The target was a winged helix-turn-helix domain-containing protein from Providencia.

Target sequence: MTDLPTVQNLMDNIDYNEKESMILLSGNVVYNPLKRTLSREKNVVNLSENESCLLKLLLIKTNSKREVMYEIWEKRGTIVTESSYYKLVRQLRQSFKKVDSMKI

Starting minibinder sequence: SEEEIIKLAAQVLEELIKKSKGSRSLAIALASAMIQQIRKQESPEEKKKVLINQVEIYKEIIQD

This is the structural model for those sequences.
Amino acid sequence: MTDLPTVQNLMDNIDYNEKESMILLSGNVVYNPLKRTLSREKNVVNLSENESCLLKLLLIKTNSKREVMYEIWEKRGTIVTESSYYKLVRQLRQSFKKVDSMKI
Amino acid sequence: SEEEIIKLAAQVLEELIKKSKGSRSLAIALASAMIQQIRKQESPEEKKKVLINQVEIYKEIIQD
Repeated sequence: MTDLPTVQNLMDNIDYNEKESMILLSGNVVYNPLKRTLSREKNVVNLSENESCLLKLLLIKTNSKREVMYEIWEKRGTIVTESSYYKLVRQLRQSFKKVDSMKI
Repeated sequence: SEEEIIKLAAQVLEELIKKSKGSRSLAIALASAMIQQIRKQESPEEKKKVLINQVEIYKEIIQD
């Protein structure tokens, strides 16, 4: 059991998963950007469109908070504040907590 | 050097994950993404800039 993945494990995962309909996030948690789901074994957690968009942005490219807000909301014509960003982050965190806590 | 920057990034993320009150899976996924983004940069100066920026962003996401 390891508290953290080794540096080698972190280095090996991201390029492979970027182009797939299934992206392995950590050991046994899989993200499907097409279905907008997080899954662990047989358990599935659905993500909102914004949660899924946020996760993709965080995984694929370097971002600032301002760039994230632009891509998710302002690009589509919605005016938001930073409170909308932090609420979305909280939602994504809770979805991950849910998938982590589900019984196998 | 590049290896030193990547090792520093791994150390910072390890500490953030240990202190995480959120999901370890989210923290690990973001750590892996940061390492990959750092490796995409060609110069040590740009790698360091990515490290600093992404630590600030990821810290807010994984903590609460």

All structures and effects were computed, not measured by experiment.

Step 1 mutated the binder's glutamines 36 and 37 to arginine (helix 2) and isoleucine 57 to leucine (helix 3). On the target, these had respectively brushed Ile14, hydrogen-bonded to the backbone of Leu58, Lys61 and Thr62, and touched Ser64. For these mutations, the model expected binding to hold, so the starting design remained the parent. Both arginines bonded to target backbone and the leucine met target Asn63 and Lys65, apparently an even trade.

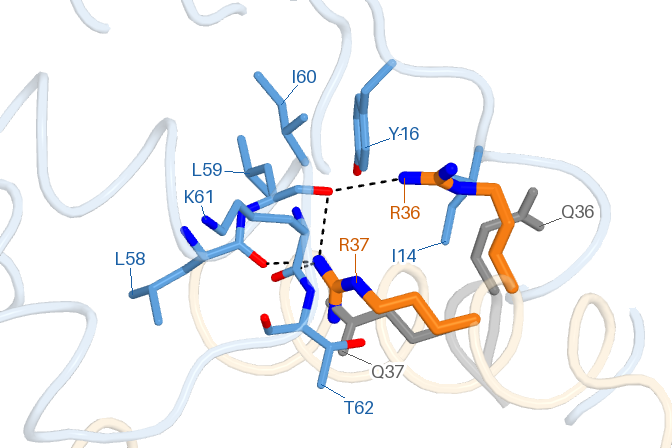
Glutamines 36 and 37 to arginine near target Ile14 and Leu58 to Thr62, with old side chains gray, new ones orange and target residues blue. In every panel, a dashed line is a polar contact in that particular model; the discussion ignores those that don't recur across predictions.

Step 2 changed glutamate 14 to aspartate and isoleucine 17 to glutamate, both in helix 1 against target Leu4, and glutamate 60 to methionine, in helix 3 near target Tyr86. With these applied, predicted contact with the target weakened greatly. The binder could not be placed reliably; putting a charge at a hydrophobic contact may have contributed.

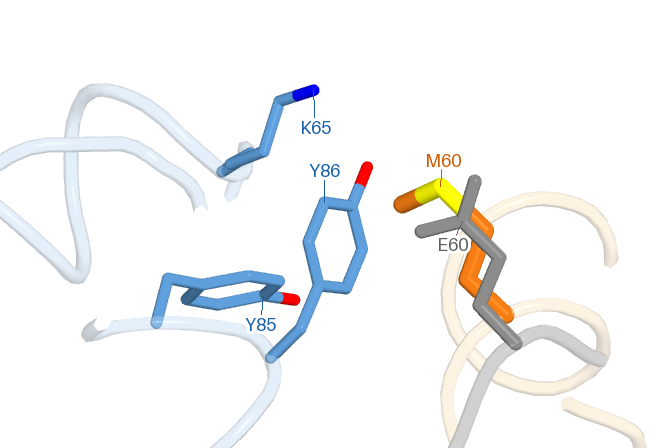
Glutamate 60 to methionine, with target Lys65, Tyr85 and Tyr86.

Step 3 changed loop glycine 22 to leucine and, in helix 2, alanine 29 to valine and glutamine 36 to serine. Only the alanine had a firm contact, with target Leu25. When these entered the parent, modelled binding declined. Valine also reached target Leu55, Leu58 and Leu59, but the binder shifted and its Ala33 left target Leu59, suggesting crowding.

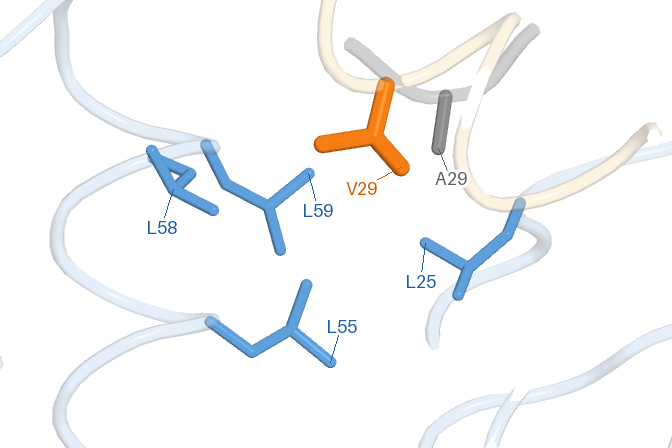
Alanine 29 to valine, with target Leu25, Leu55, Leu58 and Leu59.

Step 4 changed leucine 26 to isoleucine (helix 2), tyrosine 58 to isoleucine (helix 3) and glutamate 60 to alanine. The leucine had rested on target Arg93 and Phe96, and the tyrosine had bonded to target Leu58's backbone. The model expected binding to fall. Binder Ile26 traded target Arg93 for Leu92, while position 58 lost contact along with its hydroxyl. A backbone bond from the alanine to target Arg93 apparently did not compensate.

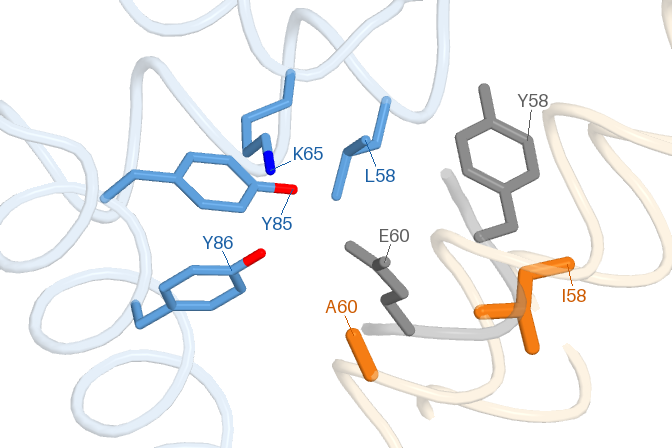
Glutamate 60 to alanine and tyrosine 58 to isoleucine, with target Leu58, Tyr85 and Tyr86.

Step 5 changed arginine 24 to lysine (helix 2), leucine 26 to isoleucine and glutamine 54 to histidine (helix 3). The arginine had hydrogen-bonded to target Asp3 and Asp100, the glutamine to target Asn63. With these applied, contact was predicted to weaken. Neither replacement kept those bonds, and isoleucine again missed target Arg93, any of which could explain the decline.

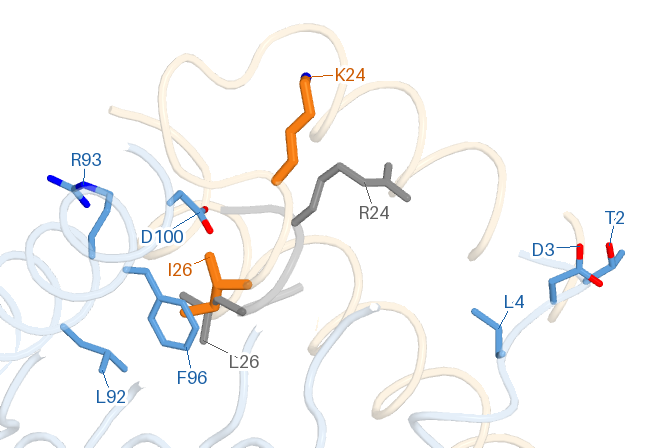
Leucine 26 to isoleucine and arginine 24 to lysine, with target Asp3, Arg93, Phe96 and Asp100.

Step 6 changed serine 23 to leucine, arginine 24 to proline and serine 25 to threonine, where the loop enters helix 2. All had hydrogen-bonded to target Asp100, and both serines had touched target Phe96. Once these were introduced, computed binding improved, and this became the parent. Leucine lay across target Arg93, Phe96 and Lys97, and proline against Asp100. Threonine kept serine's hydrogen bonds while reaching target Leu25 and Val29. Added nonpolar contact probably helped, as might proline's rigidity at a helix start.

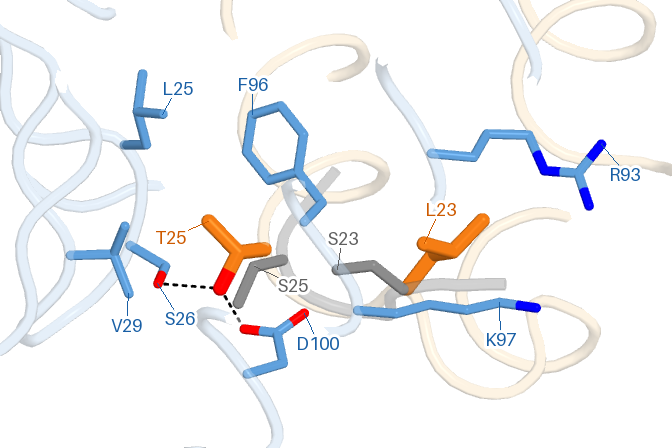
Serine 25 to threonine and serine 23 to leucine, with target Leu25, Val29, Phe96 and Asp100.

Step 7 changed alanine 10 to serine and glutamate 14 to asparagine, both now without stable contacts in helix 1, and leucine 26 to glutamine, against target Phe96. The model expected binding to fall sharply. No reliable arrangement emerged, though a polar amide plausibly suited the aromatic ring less than leucine did.

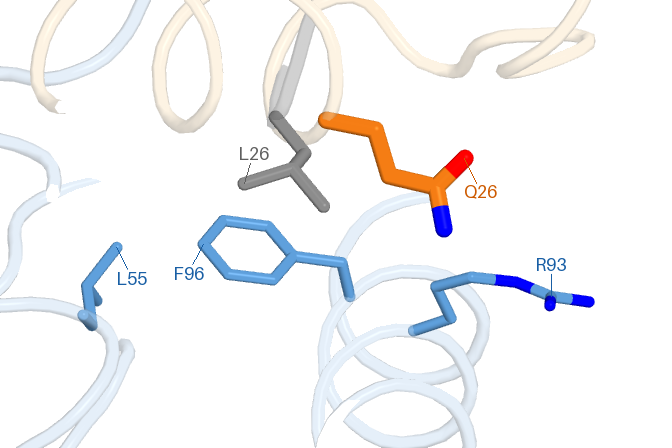
Leucine 26 to glutamine, overlaid on the parent's pose, with target Leu55, Arg93 and Phe96.

Step 8 changed glutamate 14 to aspartate, glutamine 36 to threonine and glutamine 54 to methionine. The glutamines had respectively bonded to target Ile14's backbone and touched target Thr62. With these applied, predicted contact persisted about unchanged, and the parent was kept. Threonine lost the bond, methionine retained the contact and aspartate grazed target Val7, suggesting fairly tolerant positions.

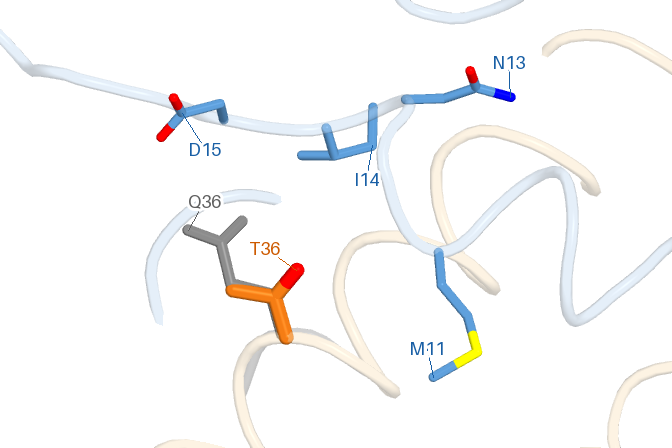
Glutamine 36 to threonine, with target Met11, Ile14 and Asp15.

Step 9 changed glutamine 37 to asparagine and, in helix 3, valine 50 to arginine and glutamate 60 to lysine. The glutamine had bonded to target Leu58, Lys61 and Thr62; the others made only glancing contact. When these entered the parent, modelled binding declined steeply. Asparagine, one carbon shorter, lost those bonds, probably for lack of reach, and neither new positive charge found a firm partner.

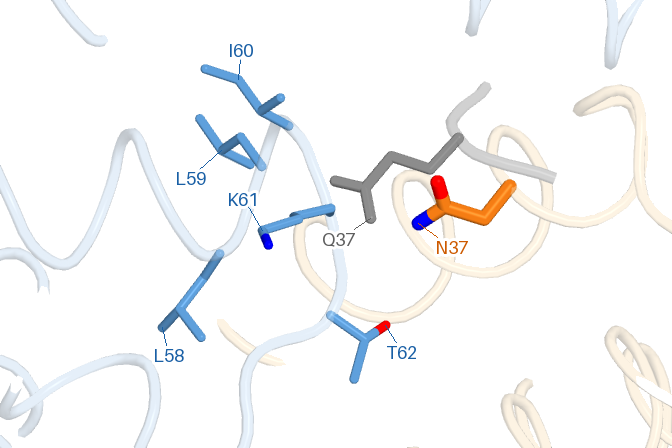
Glutamine 37 to asparagine, with target Leu58 to Thr62.

Step 10 changed leucine 13 to methionine (helix 1), alanine 33 to serine (helix 2) and glutamate 60 to leucine. Only the alanine had sat firmly on the target, at Leu59. The model expected a large fall in binding. Serine kept that contact and added a hydrogen bond, the other two made no lasting contact, and helix 3 loosened from target Thr62 and Ser64. These changes did not clearly explain so large a drop.

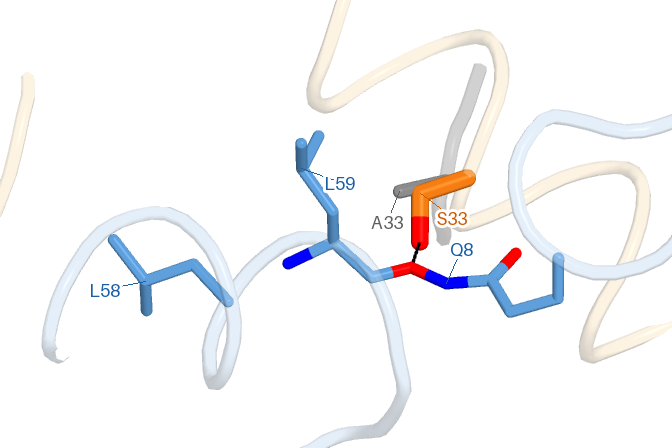
Alanine 33 to serine, with target Gln8, Leu58 and Leu59.

Step 11 changed isoleucine 28 to arginine (helix 2), glutamine 37 to arginine and glutamate 56 to lysine (helix 3). The isoleucine had grazed target Ser26, the glutamine held its backbone bonds, and the glutamate had no partner. With these applied, contact was predicted to strengthen, and all three were carried forward. Binder Arg37 bonded to the backbone of target Leu58 and Lys61, the other two contacted little, and binder Glu60 gained a bond to target Tyr85. The cause was unclear, since arginine 37 had also been in step 1's neutral set.

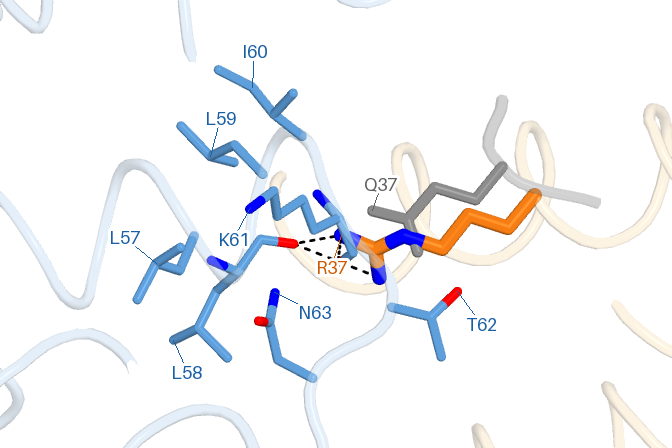
Glutamine 37 to arginine, with target Leu57 to Asn63.

Step 12 changed isoleucine 38 to valine (helix 2), isoleucine 57 to leucine and the terminal aspartate 64 to glutamine. Only position 57 had a stable partner, target Asn63. Once these were introduced, computed binding declined. Leucine met target Leu58, Ser64 and Lys65, and glutamine's backbone bonded to target Arg93. However, the binder shifted and lost contacts with target Val7, Leu10 and Ile14, perhaps outweighing those gains.

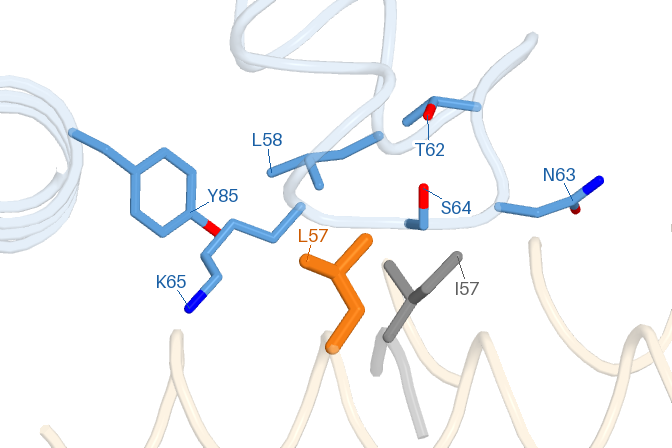
Isoleucine 57 to leucine, with target Leu58, Asn63, Ser64 and Lys65.

Step 13 changed glutamate 14 to histidine, glycine 22 to tyrosine and alanine 29 to valine. The first two had skimmed the target, while the alanine rested on its Leu25. The model expected binding to fall. Histidine gained target Thr6 and Val7, tyrosine added little, and valine reached target Ile14 and Leu59. Binder Ala33 again left target Leu59, supporting the crowding explanation.

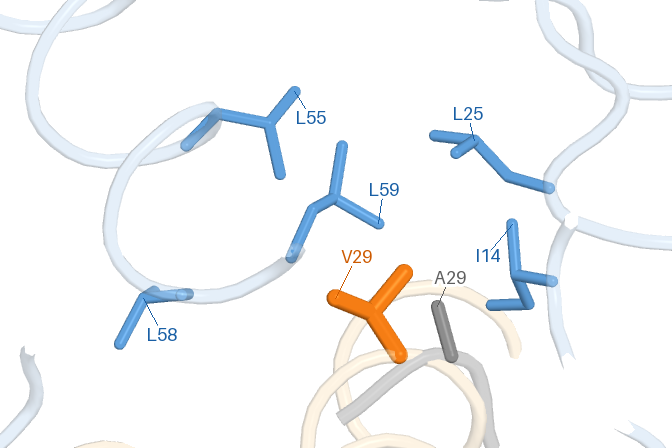
Alanine 29 to valine, with target Ile14, Leu25 and Leu59.

Step 14 changed leucine 23 to valine, threonine 25 to aspartate and glutamine 36 to asparagine. The first two had shared target Phe96, with threonine also bonding to target Asp100, and the glutamine had bonded to target Met11. With these applied, predicted contact weakened greatly. All those contacts vanished, and the new aspartate sat close to target Asp100, where like charges probably repelled.

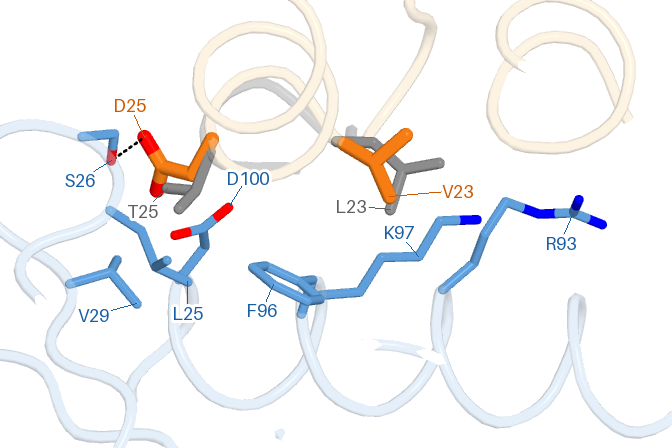
Threonine 25 to aspartate and leucine 23 to valine, with target Ser26, Phe96 and Asp100.

Step 15 changed asparagine 53 to alanine and glutamine 54 to leucine, both brushing target Thr62 from helix 3, and the unengaged aspartate 64 to glutamine. When these were introduced, modelled binding improved, and this became the parent. The binder shifted, setting leucine against target Asn63 and glutamine against target Tyr86, Val89 and Arg93, while alanine stayed peripheral. Better seating of helix 3 probably reflected the combination, since glutamine 64 had not rescued step 12.

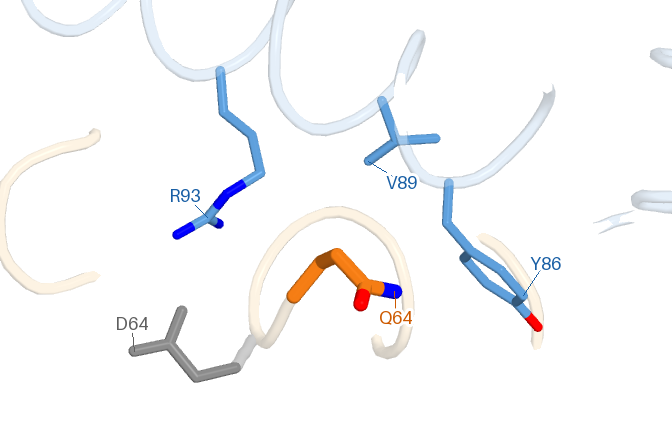
Aspartate 64 to glutamine, with target Tyr86, Val89 and Arg93.

Step 16 changed proline 24 to asparagine, alanine 29 to tryptophan and arginine 37 to serine. On the target, these had respectively engaged Asp100, Leu25 and the stretch from Leu58 to Asn63. The model expected binding to fall sharply. No dependable complex was found; tryptophan was plausibly too bulky, and serine too short to reach the target backbone.

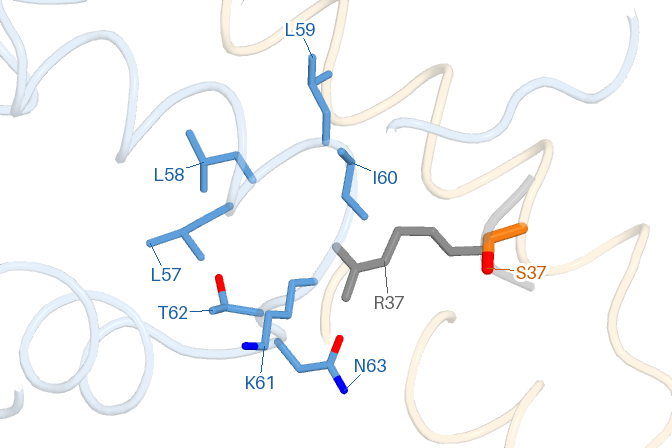
Arginine 37 to serine, overlaid on the parent's pose, with target Leu57 to Asn63.

Step 17 changed lysine 19 to glutamate (helix 1), glutamine 36 to arginine and glutamine 63 to serine (helix 3). Only position 36 had a firm contact, with target Ile14. With these applied, predicted contact stayed about the same, and the parent was kept. Arginine reached target Tyr16 and the backbone of Leu59, apparently another even exchange, while the others stayed marginal.

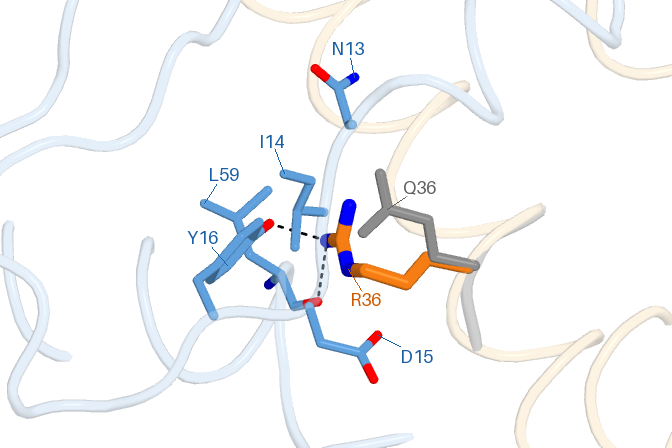
Glutamine 36 to arginine, with the parent overlaid on the new pose, near target Ile14, Tyr16 and Leu59.

Step 18 changed arginine 37 to tyrosine, glutamate 60 to aspartate and isoleucine 61 to alanine (helix 3). On the target, these had respectively bonded to the backbone around Lys61, bonded to Tyr86, and covered Leu58 and Val89. When they entered the parent, computed binding declined steeply. Tyrosine and aspartate still touched the target but lost the hydrogen bonds, and alanine scarcely reached it. Both polar and hydrophobic losses probably mattered.

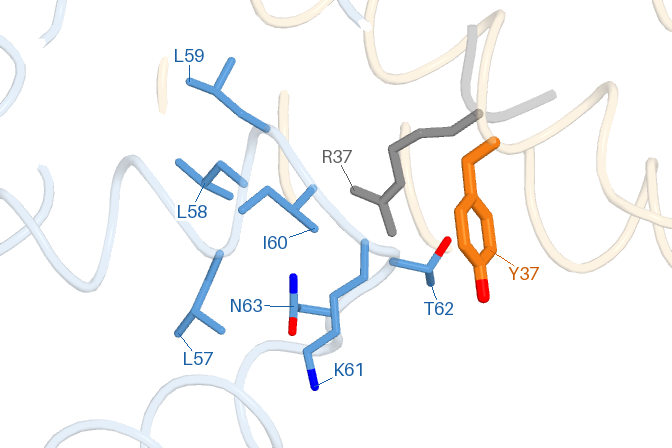
Arginine 37 to tyrosine, with target Leu57 to Asn63.

The best design came from step 15, carried the mutations of steps 6, 11 and 15, and was predicted to bind far better than the start, with a confidently modelled interface.

Final sequence: SEEEIIKLAAQVLEELIKKSKGLPTLARALASAMIQRIRKQESPEEKKKVLIALVKIYKEIIQQ

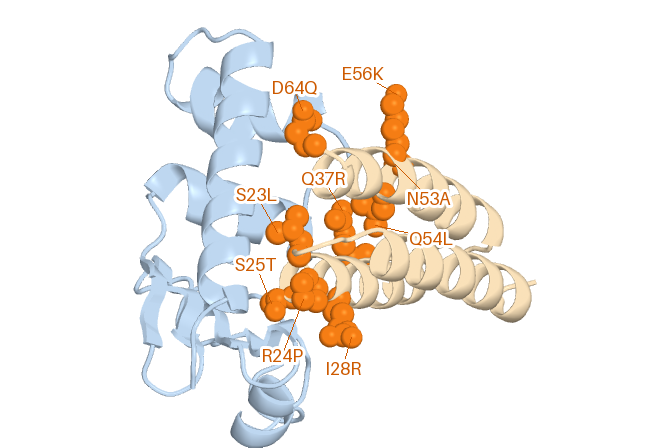
The final complex, with the target pale blue, the binder pale orange and side chains that differ from the start as orange spheres.

Because mutations always came in groups, single-position preferences remained inferences. The predictions favored nonpolar contact around target Phe96, supplied by binder Leu23, Leu26 and Thr25, with Pro24 starting the helix and the threonine hydrogen-bonding to target Asp100. They favored small alanines at binder positions 29 and 33, against target Leu25 and Leu59, and a long hydrogen-bond donor, arginine or glutamine, at 37 for the target backbone from Leu58 to Thr62. Toward the binder's C-terminus, they favored Leu54 against target Asn63, hydrophobic Ile57, Tyr58 and Ile61 around target Leu58, and Glu60 and Gln64 beside target Tyr86.

Binder position 36 appeared tolerant. The changes to avoid, as far as the predictions showed, were a negative charge at 25, isoleucine or a polar residue at 26, extra bulk at 29, a short or aromatic side chain at 37, and a smaller one at 61.